Designing a minibinder against dTDP-4-dehydrorhamnose 3,5-epimerase

A proline sits in a surface loop of dTDP-4-dehydrorhamnose 3,5-epimerase, a bacterial enzyme of rhamnose biosynthesis. It offers a partner both a nonpolar ring to lie against and a backbone carbonyl for hydrogen bonding. This loop and the neighboring strands and loops form the site for a minibinder of 66 residues. Every structure and effect reported here rests on computational prediction, not on measurement.

Target sequence: MSQAPEIQETEIPGVLEIYTPAFSDERGFFSETYNQTAWEQSGFSQSFLQDNLSMSCKGALRGMHYQLNPYGMGKLIRVLTGAVYDVAVDLRKGSPTFGQWMARTLDDATPMWLWIPAGFAHGFLALQDQTRVYYKCTQRYNRESERAIRYNDPDLDILWPAAAAVISKKDSQAPLFKDAEYNFSFSR

Starting binder: LERLLSPKPLAVFLAYYIDVRQGESFDDLLEANKHGPEIRAQFEKAGIATQEQFIKAAEEVRKERQ

Modelled complex:
């Protein structure tokens, strides 16, 4: 019998916390972290086209990234080792939470994925050295559609728990929210 | 505790616990953040004013999450 994930809604429509149990003994633990059939039966149905793994040092900040339609990218995100302060910004015009951000601290001790649909900008601050973030994407990388919004944009005013010690030049120079290009619409 | 903190302060709370477990000062972390007074106010409403209270509350939250 497959193990059903526990799917919880967040304060932002469409963003989900998805808990997967782990079973422990003296050797360590085992967890079924993804099972398409069990997840579909629990109401989660997505096709994943590309998986990514990153490793970051403490204080590294990556974001805020998205891809324009029709290459919109949903992300199912999990921390394999270490911890992140993970942030999503709602870019769906007409959403009740348009232009709002949310955050979750994700770590290797919490048996949880964060599901961020297409239509969001995504970024994170690594909270420990050798932090490994694994994520499944509903779309492949597309250079022509990739965009970014500045992580410290004054209108978004994202509450980062610490200053970024390392950030790419590209990310630090990303456009402000008021100047950013996005083409998402909220359904319904 | 999760019921007492809204999601944004809770995410910061859990991020700070990582540093506090490694010996950082709860007060120093708040002082280093320009939003520290706002964050501290939210923690104090939840009964968290001291490092000891912070650690106890954080361990309870992590136990509830397994």
């Amino acid at each position: 019998m497959s193990q059903a994930p526990e799917i919880q809604e967040t304060e932002i429509p469409g963003v989900l916390e998805i808990y997967t149990p782990a079973f422990s003994d003296e050797r360590g633990f085992f967890s079924e972290t993804y099972n398409q059939t069990a997840w579909e039966q629990s109401g989660f149905s997505q096709s994943f086209l590309q998986d990514n793994l990153s490793m970051s040092c403490k204080g590294a900040l990556r974001g805020m990234h998205y891809q324009l339609n029709p290459y919109g990218m949903g992300k199912l995100i999990r921390v394999l080792t270490g911890a992140v302060y993970d942030v999503a910004v709602d870019l769906r015009k007409g959403s009740p939470t348009f232009g709002q951000w949310m955050a979750r601290t994700l770590d290797d001790a919490t048996p949880m994925w964060l599901w961020i649909p297409a239509g969001f900008a995504h970024g994170f601050l690594a909270l420990q050295d050798q932090t490994r973030v694994y994520y499944k994407c509903t779309q492949r990388y597309n250079r022509e559609s990739e965009r970014a919004i500045r992580y410290n944009d004054p209108d978004l005013d994202i509450l980062w728990p610490a200053a970024a010690a390392v950030i790419s030049k590209k990310d630090s120079q990303a456009p402000l929210f008021k100047d950013a290009e996005y083409n998402f619409s909220f359904s319904r | 505790l999760e019921r007492l903190l809204s999601p944004k302060p809770l995410a910061v709370f859990l991020a700070y616990y990582i540093d506090v477990r490694q010996g950082e000062s709860f007060d120093d972390l708040l002082e280093a953040n320009k939003h520290g007074p706002e964050i501290r106010a939210q923690f104090e409403k939840a009964g968290i004013a001291t490092q000891e209270q912070f650690i106890k509350a954080a361990e309870e939250v992590r136990k509830e999450r397994q």

The proline is the target's P161, and the binder's first helix runs past it. Along that helix, P7 meets target E11, and K8 lies against target W101. Binder A11 nestles among the target's Y85, A103 and R104, with a backbone hydrogen bond to target T105. Binder V12 touches target Y85 and L159, L14 touches target T105, and A15 rests on target L127 and P161. Binder Y16 leans on the same proline and hydrogen bonds to its backbone. Farther on, I18 covers target A83, L127 and Q128, and D19 forms a salt bridge with target K58.

Outside this helix, binder N33 hydrogen bonds to the backbone of target W160, binder H35 and I39 contact target L159, and binder R62 pairs with target D107. Each variant is made from, and compared with, the best design so far, called the reference. The starting binder is the first reference.

For the binder carrying K8Y/A15Y/R65Y, the predicted association with the target is strongly disfavored relative to the reference. The variant cannot be placed reliably on the target. Beforehand, K8 lies on target W101, A15 sits against target L127 and P161, and R65, in the fourth helix, only grazes the surface. An aromatic ring in place of the methyl group at position 15 could well crowd the interface, but this variant cannot separate the three mutations. None is kept.

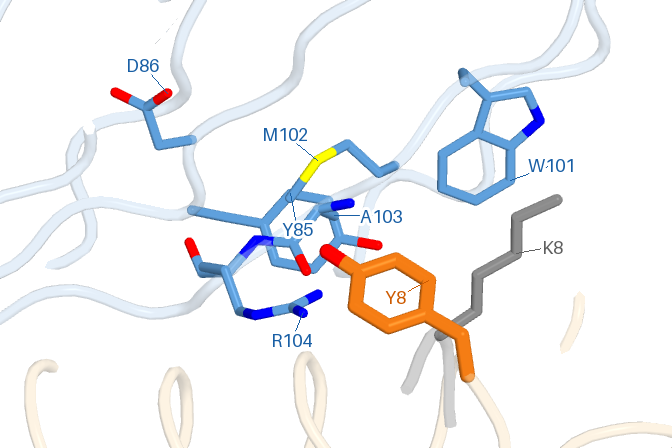
K8Y laid onto the reference pose near target Y85, W101 and A103, with the old side chain in gray, the new one in orange and target residues in blue. Dashes in these pictures mark polar contacts in a single prediction; the text counts only contacts that most of the models share.

Consider next A11W/A15Y/N33V. It is predicted to hurt binding severely, and the reference stands. No dependable bound arrangement emerges. Both alanines that face the target from the first helix become large aromatics, while valine lacks the amide with which N33 can bond to the backbone of target W160. Crowding and a lost hydrogen bond are both plausible causes.

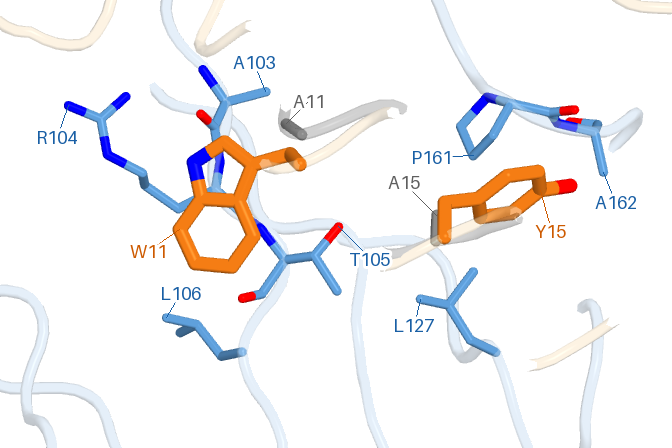
A11W and A15Y laid onto the reference pose, with target residues including A103, R104, T105, L127 and P161.

The R62H variant is predicted to bind the target better. Position 62, in the fourth helix, gives up its salt bridge with target D107, and the histidine merely brushes target A109. Elsewhere, binder H35 gains a hydrogen bond to target D157. Exposed salt bridges often contribute little because water competes for both charges, and releasing this one may let the binder settle more favorably against the target loop. R62H joins the reference.

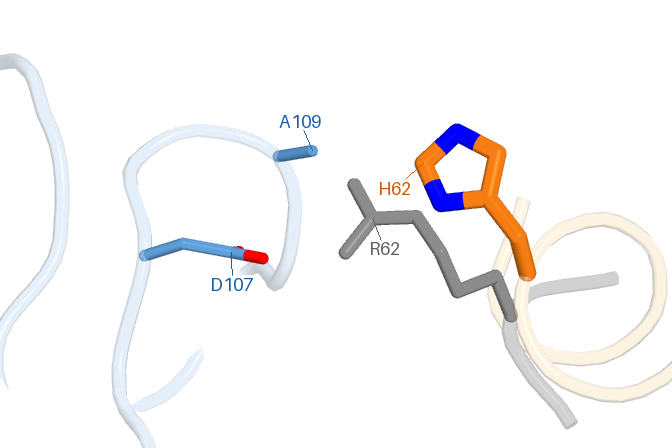
R62H with target D107 and A109.

A15I is expected to leave the binder holding the target far less tightly. The alanine's fit against target L127 and P161 gives way to a complex with no well-defined geometry. Isoleucine is nonpolar too, so the likely problem is its larger, branched shape, which would push the helix away from the surface. Position 15 stays alanine.

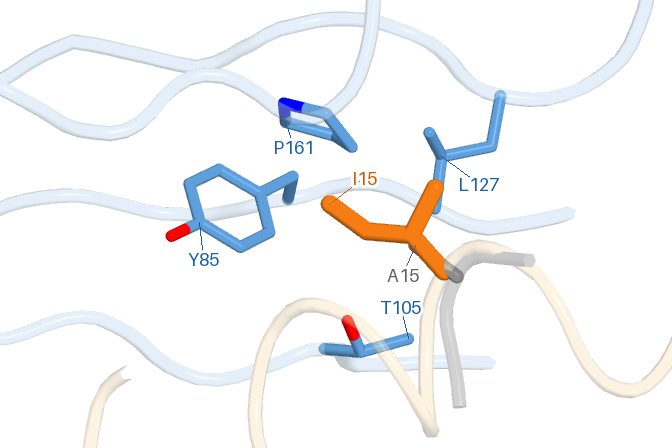
A15I laid onto the reference pose, with target Y85, T105, L127 and P161.

Modelled binding under A11L is greatly impaired. In the reference, A11 lies against target Y85, A103 and R104, close enough for a backbone hydrogen bond to target T105. With leucine, the binder finds no convincing placement. The helix seems to approach these strands so closely that little more than a methyl group fits between them, and the mutation is dropped.

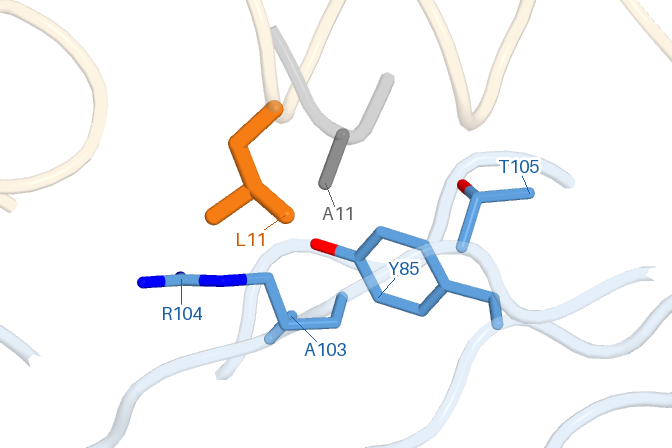
A11L with target Y85, A103, R104 and T105.

With P9M, the computed association is favored over that of the reference. Binder P9 has no lasting contact with the target, and methionine only just reaches target L159. That light nonpolar touch may help. So may the removal of a proline from the first helix, since proline lacks the backbone NH used in helical hydrogen bonds. The reference now carries P9M/R62H.

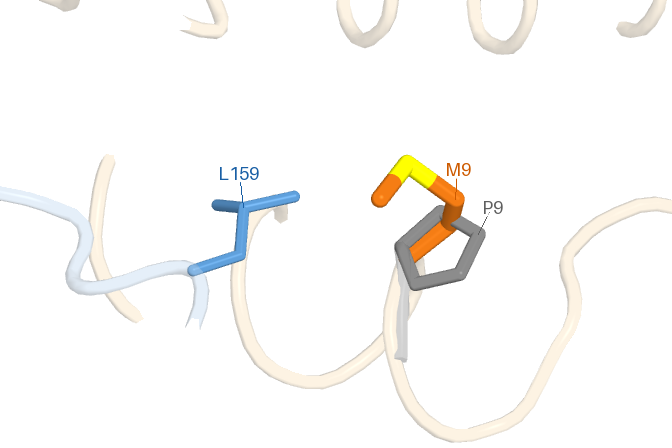
P9M with target L159.

Now take N33V on its own. It hurts predicted binding badly. In the current reference, this loop asparagine hydrogen bonds to the backbone of target W160 and P161, whereas valine makes no persistent contact. The binder shifts on the target, and its I39 comes away from target L159. The amide therefore appears to hold this part of the binder in register, and N33 is retained.

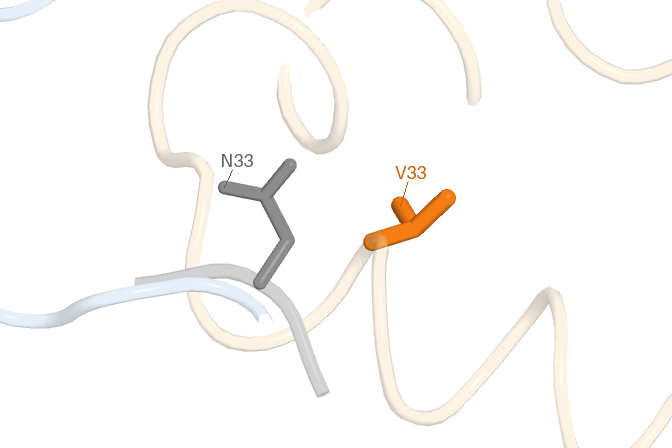
N33V, with the earlier binder laid onto the variant's pose and no target residue near enough to be drawn.

The M9L/Y16F/F26Y variant is predicted to bind about as well as the reference, which stays unchanged. Leucine skims target L159 as methionine does, and position 26, in the second helix, remains out of steady contact. F16 still lies on target P161 but has no hydroxyl to bond to its backbone, while binder V12 regains the contact with target L159 seen at the start. Either the lost hydrogen bond is worth little, or the other changes offset it.

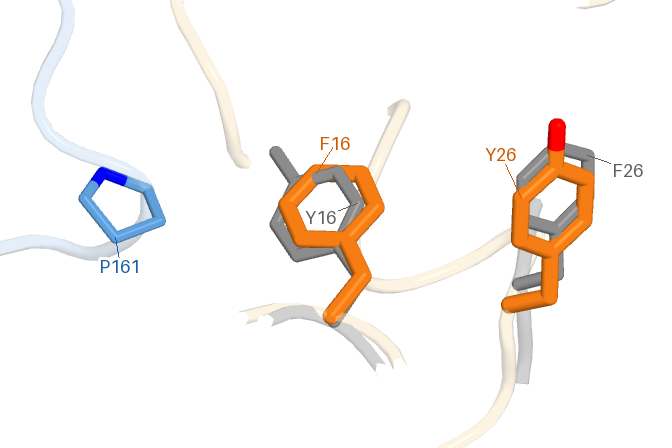
Y16F and F26Y with target P161.

E31A is expected to leave the binder attached just as tightly. Neither glutamate nor alanine at this second-helix position makes sustained contact with the target, which probably explains why removing the charge matters so little. The mutation is not carried forward.

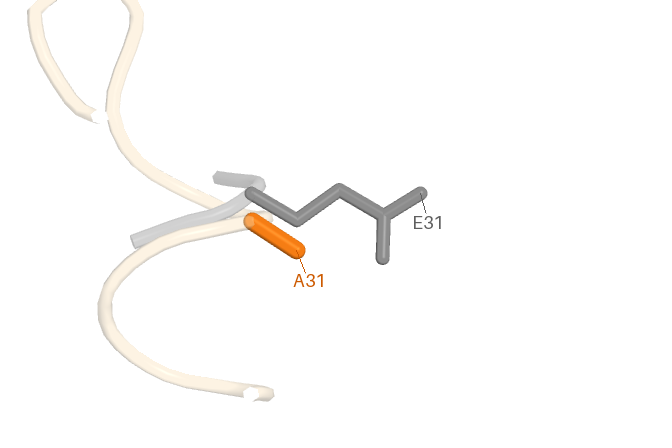
E31A, with no target residue close enough to be shown.

Computed binding under M9E is impaired. The methionine's light contact with target L159 disappears, and glutamate makes no steady contact in its place. Because glutamate also suits a helix, the result suggests that nonpolar character matters here, in keeping with the earlier tolerance of leucine. M9 remains.

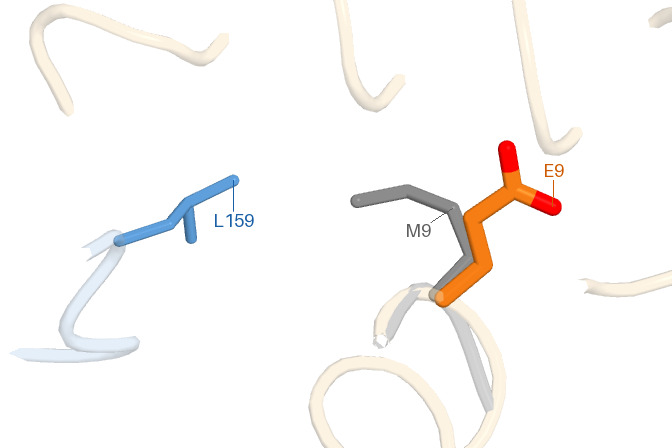
M9E with target L159.

For the binder carrying Y16W/D19A/Q42D, the predicted association is favored over that of the reference. Tryptophan keeps both the packing on target P161 and the hydrogen bond to its backbone, now with a broader ring. D19A removes a salt bridge to target K58, but that lysine gains a hydrogen bond with binder Q22 and a salt bridge with binder E24. Position 42, in the third helix, has no steady contact before or after, and binder N33 loses its bond to target P161. The benefit could come from the larger ring or from the lysine's new partners, but no mutation is tested alone. All three enter the reference.

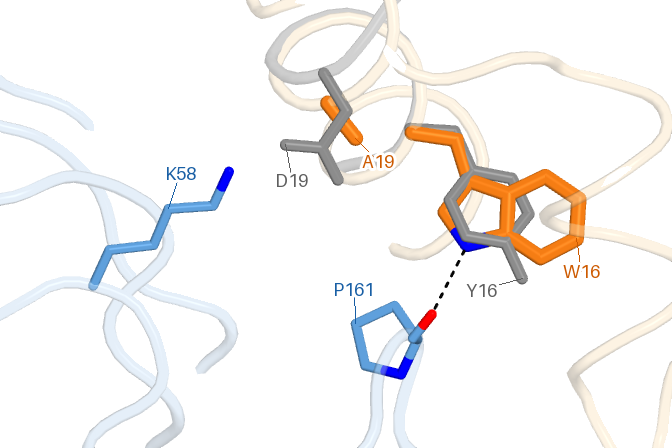
Y16W and D19A with target K58 and P161.

Turn to Q22D/A32Q/K34P. It makes little difference to predicted binding. D22 forms a salt bridge with target K58, replacing the glutamine's hydrogen bond and packing. Proline removes the salt bridge that binder K34 makes with target D157 in the reference, and position 32 stays off the interface. A gain and a loss may cancel, or both may be small. The reference is unchanged.

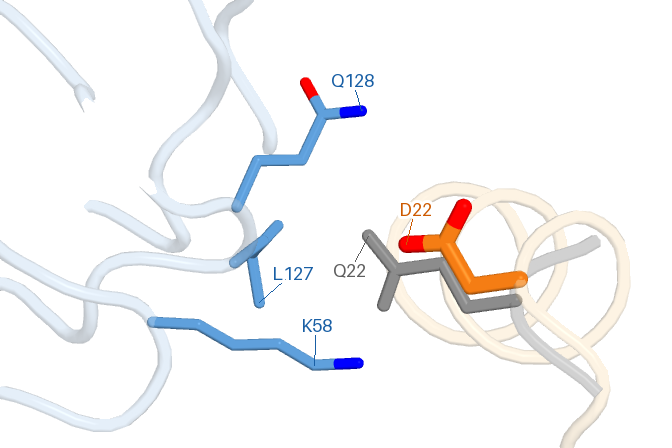
Q22D with target K58, L127 and Q128.

The A11L/A15Y/E24D variant is predicted to bind far worse and is set aside. Its position on the target is too uncertain to show whether the shorter D24 could still reach target K58. A11L alone has already caused a large loss, and tyrosine at position 15 probably adds to the crowding, so little can be learned about E24D.

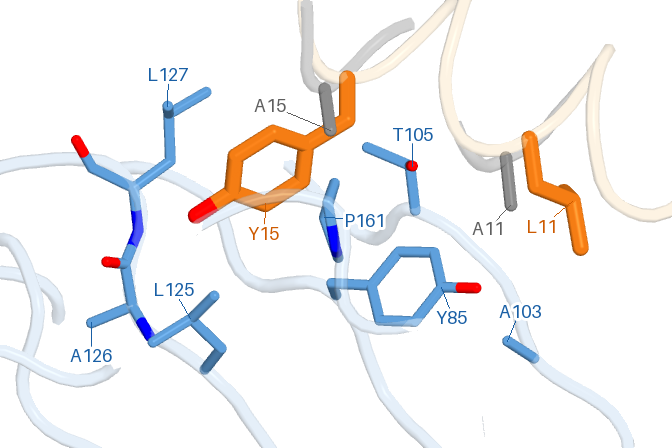
A15Y and A11L, with target residues including Y85, A103, T105, L127 and P161.

By itself, A11W is expected to leave the binder bound much less tightly. The tryptophan still contacts target A103, R104 and T105, and the backbone hydrogen bond survives, but contact with target Y85 is gone. Binder P7 also parts from target E11, and binder K34 from target D157. Making room for the ring apparently disturbs distant parts of the interface. A11 is kept.

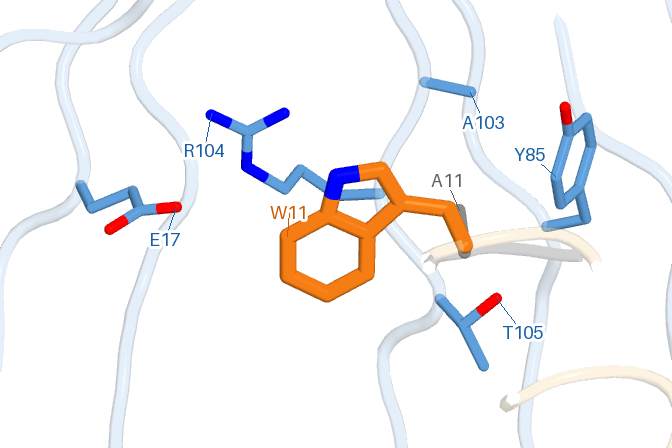
A11W with target E17, Y85, A103, R104 and T105.

Predicted binding under W16F/E31K/D42A is preserved. Phenylalanine rests on target P161 without the hydrogen bond, positions 31 and 42 still make no regular contact, and binder Q22 gains a hydrogen bond to the backbone of target L127. Phenylalanine is again tolerated at position 16 alongside other mutations, which suggests that the ring matters more than its hydrogen bond donor. The reference stands.

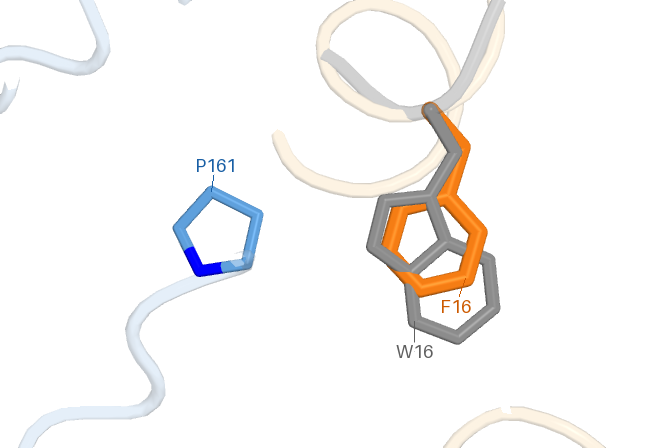
W16F with target P161.

The best design overall is the starting binder with P9M/Y16W/D19A/Q42D/R62H. It is predicted to bind far better than the start, and its interface is modelled with confidence.

Final binder: LERLLSPKMLAVFLAWYIAVRQGESFDDLLEANKHGPEIRADFEKAGIATQEQFIKAAEEVHKERQ

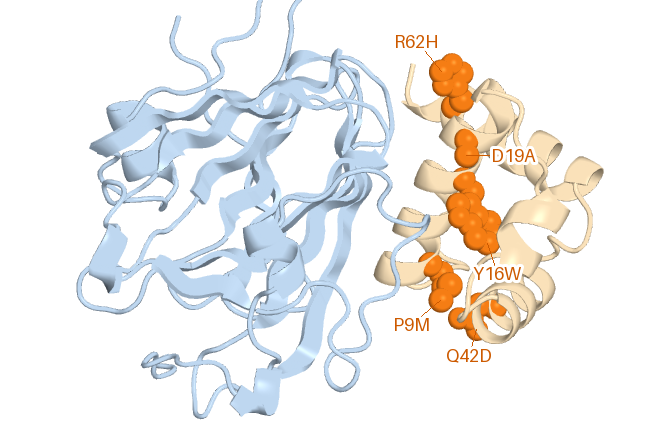
The final complex, with the target in pale blue, the binder in pale orange and the side chains of P9M/Y16W/D19A/Q42D/R62H as orange spheres.

The predictions favor a helix that lies very close to this target, with alanine at position 11 against the target's strands and alanine at position 15 against target L127 and P161. Binder P7, K8, V12, L14 and I18 supply the surrounding packing. An aromatic ring at position 16 covers target P161; the best design uses tryptophan, though its advantage over other rings is not established. A nonpolar side chain such as methionine suits position 9 better than proline or glutamate.

Beyond this core, the predictions favor asparagine at position 33 to bond to the backbone of target W160, with binder H35 and I39 against target L159. Salt bridges appear more negotiable: target K58 accepts different polar partners at binder positions 19, 22 and 24, and histidine is preferred at position 62 despite the loss of an ion pair. The changes to avoid are added bulk at positions 11 and 15, a negative charge at position 9, and loss of the hydrogen bonding amide at position 33.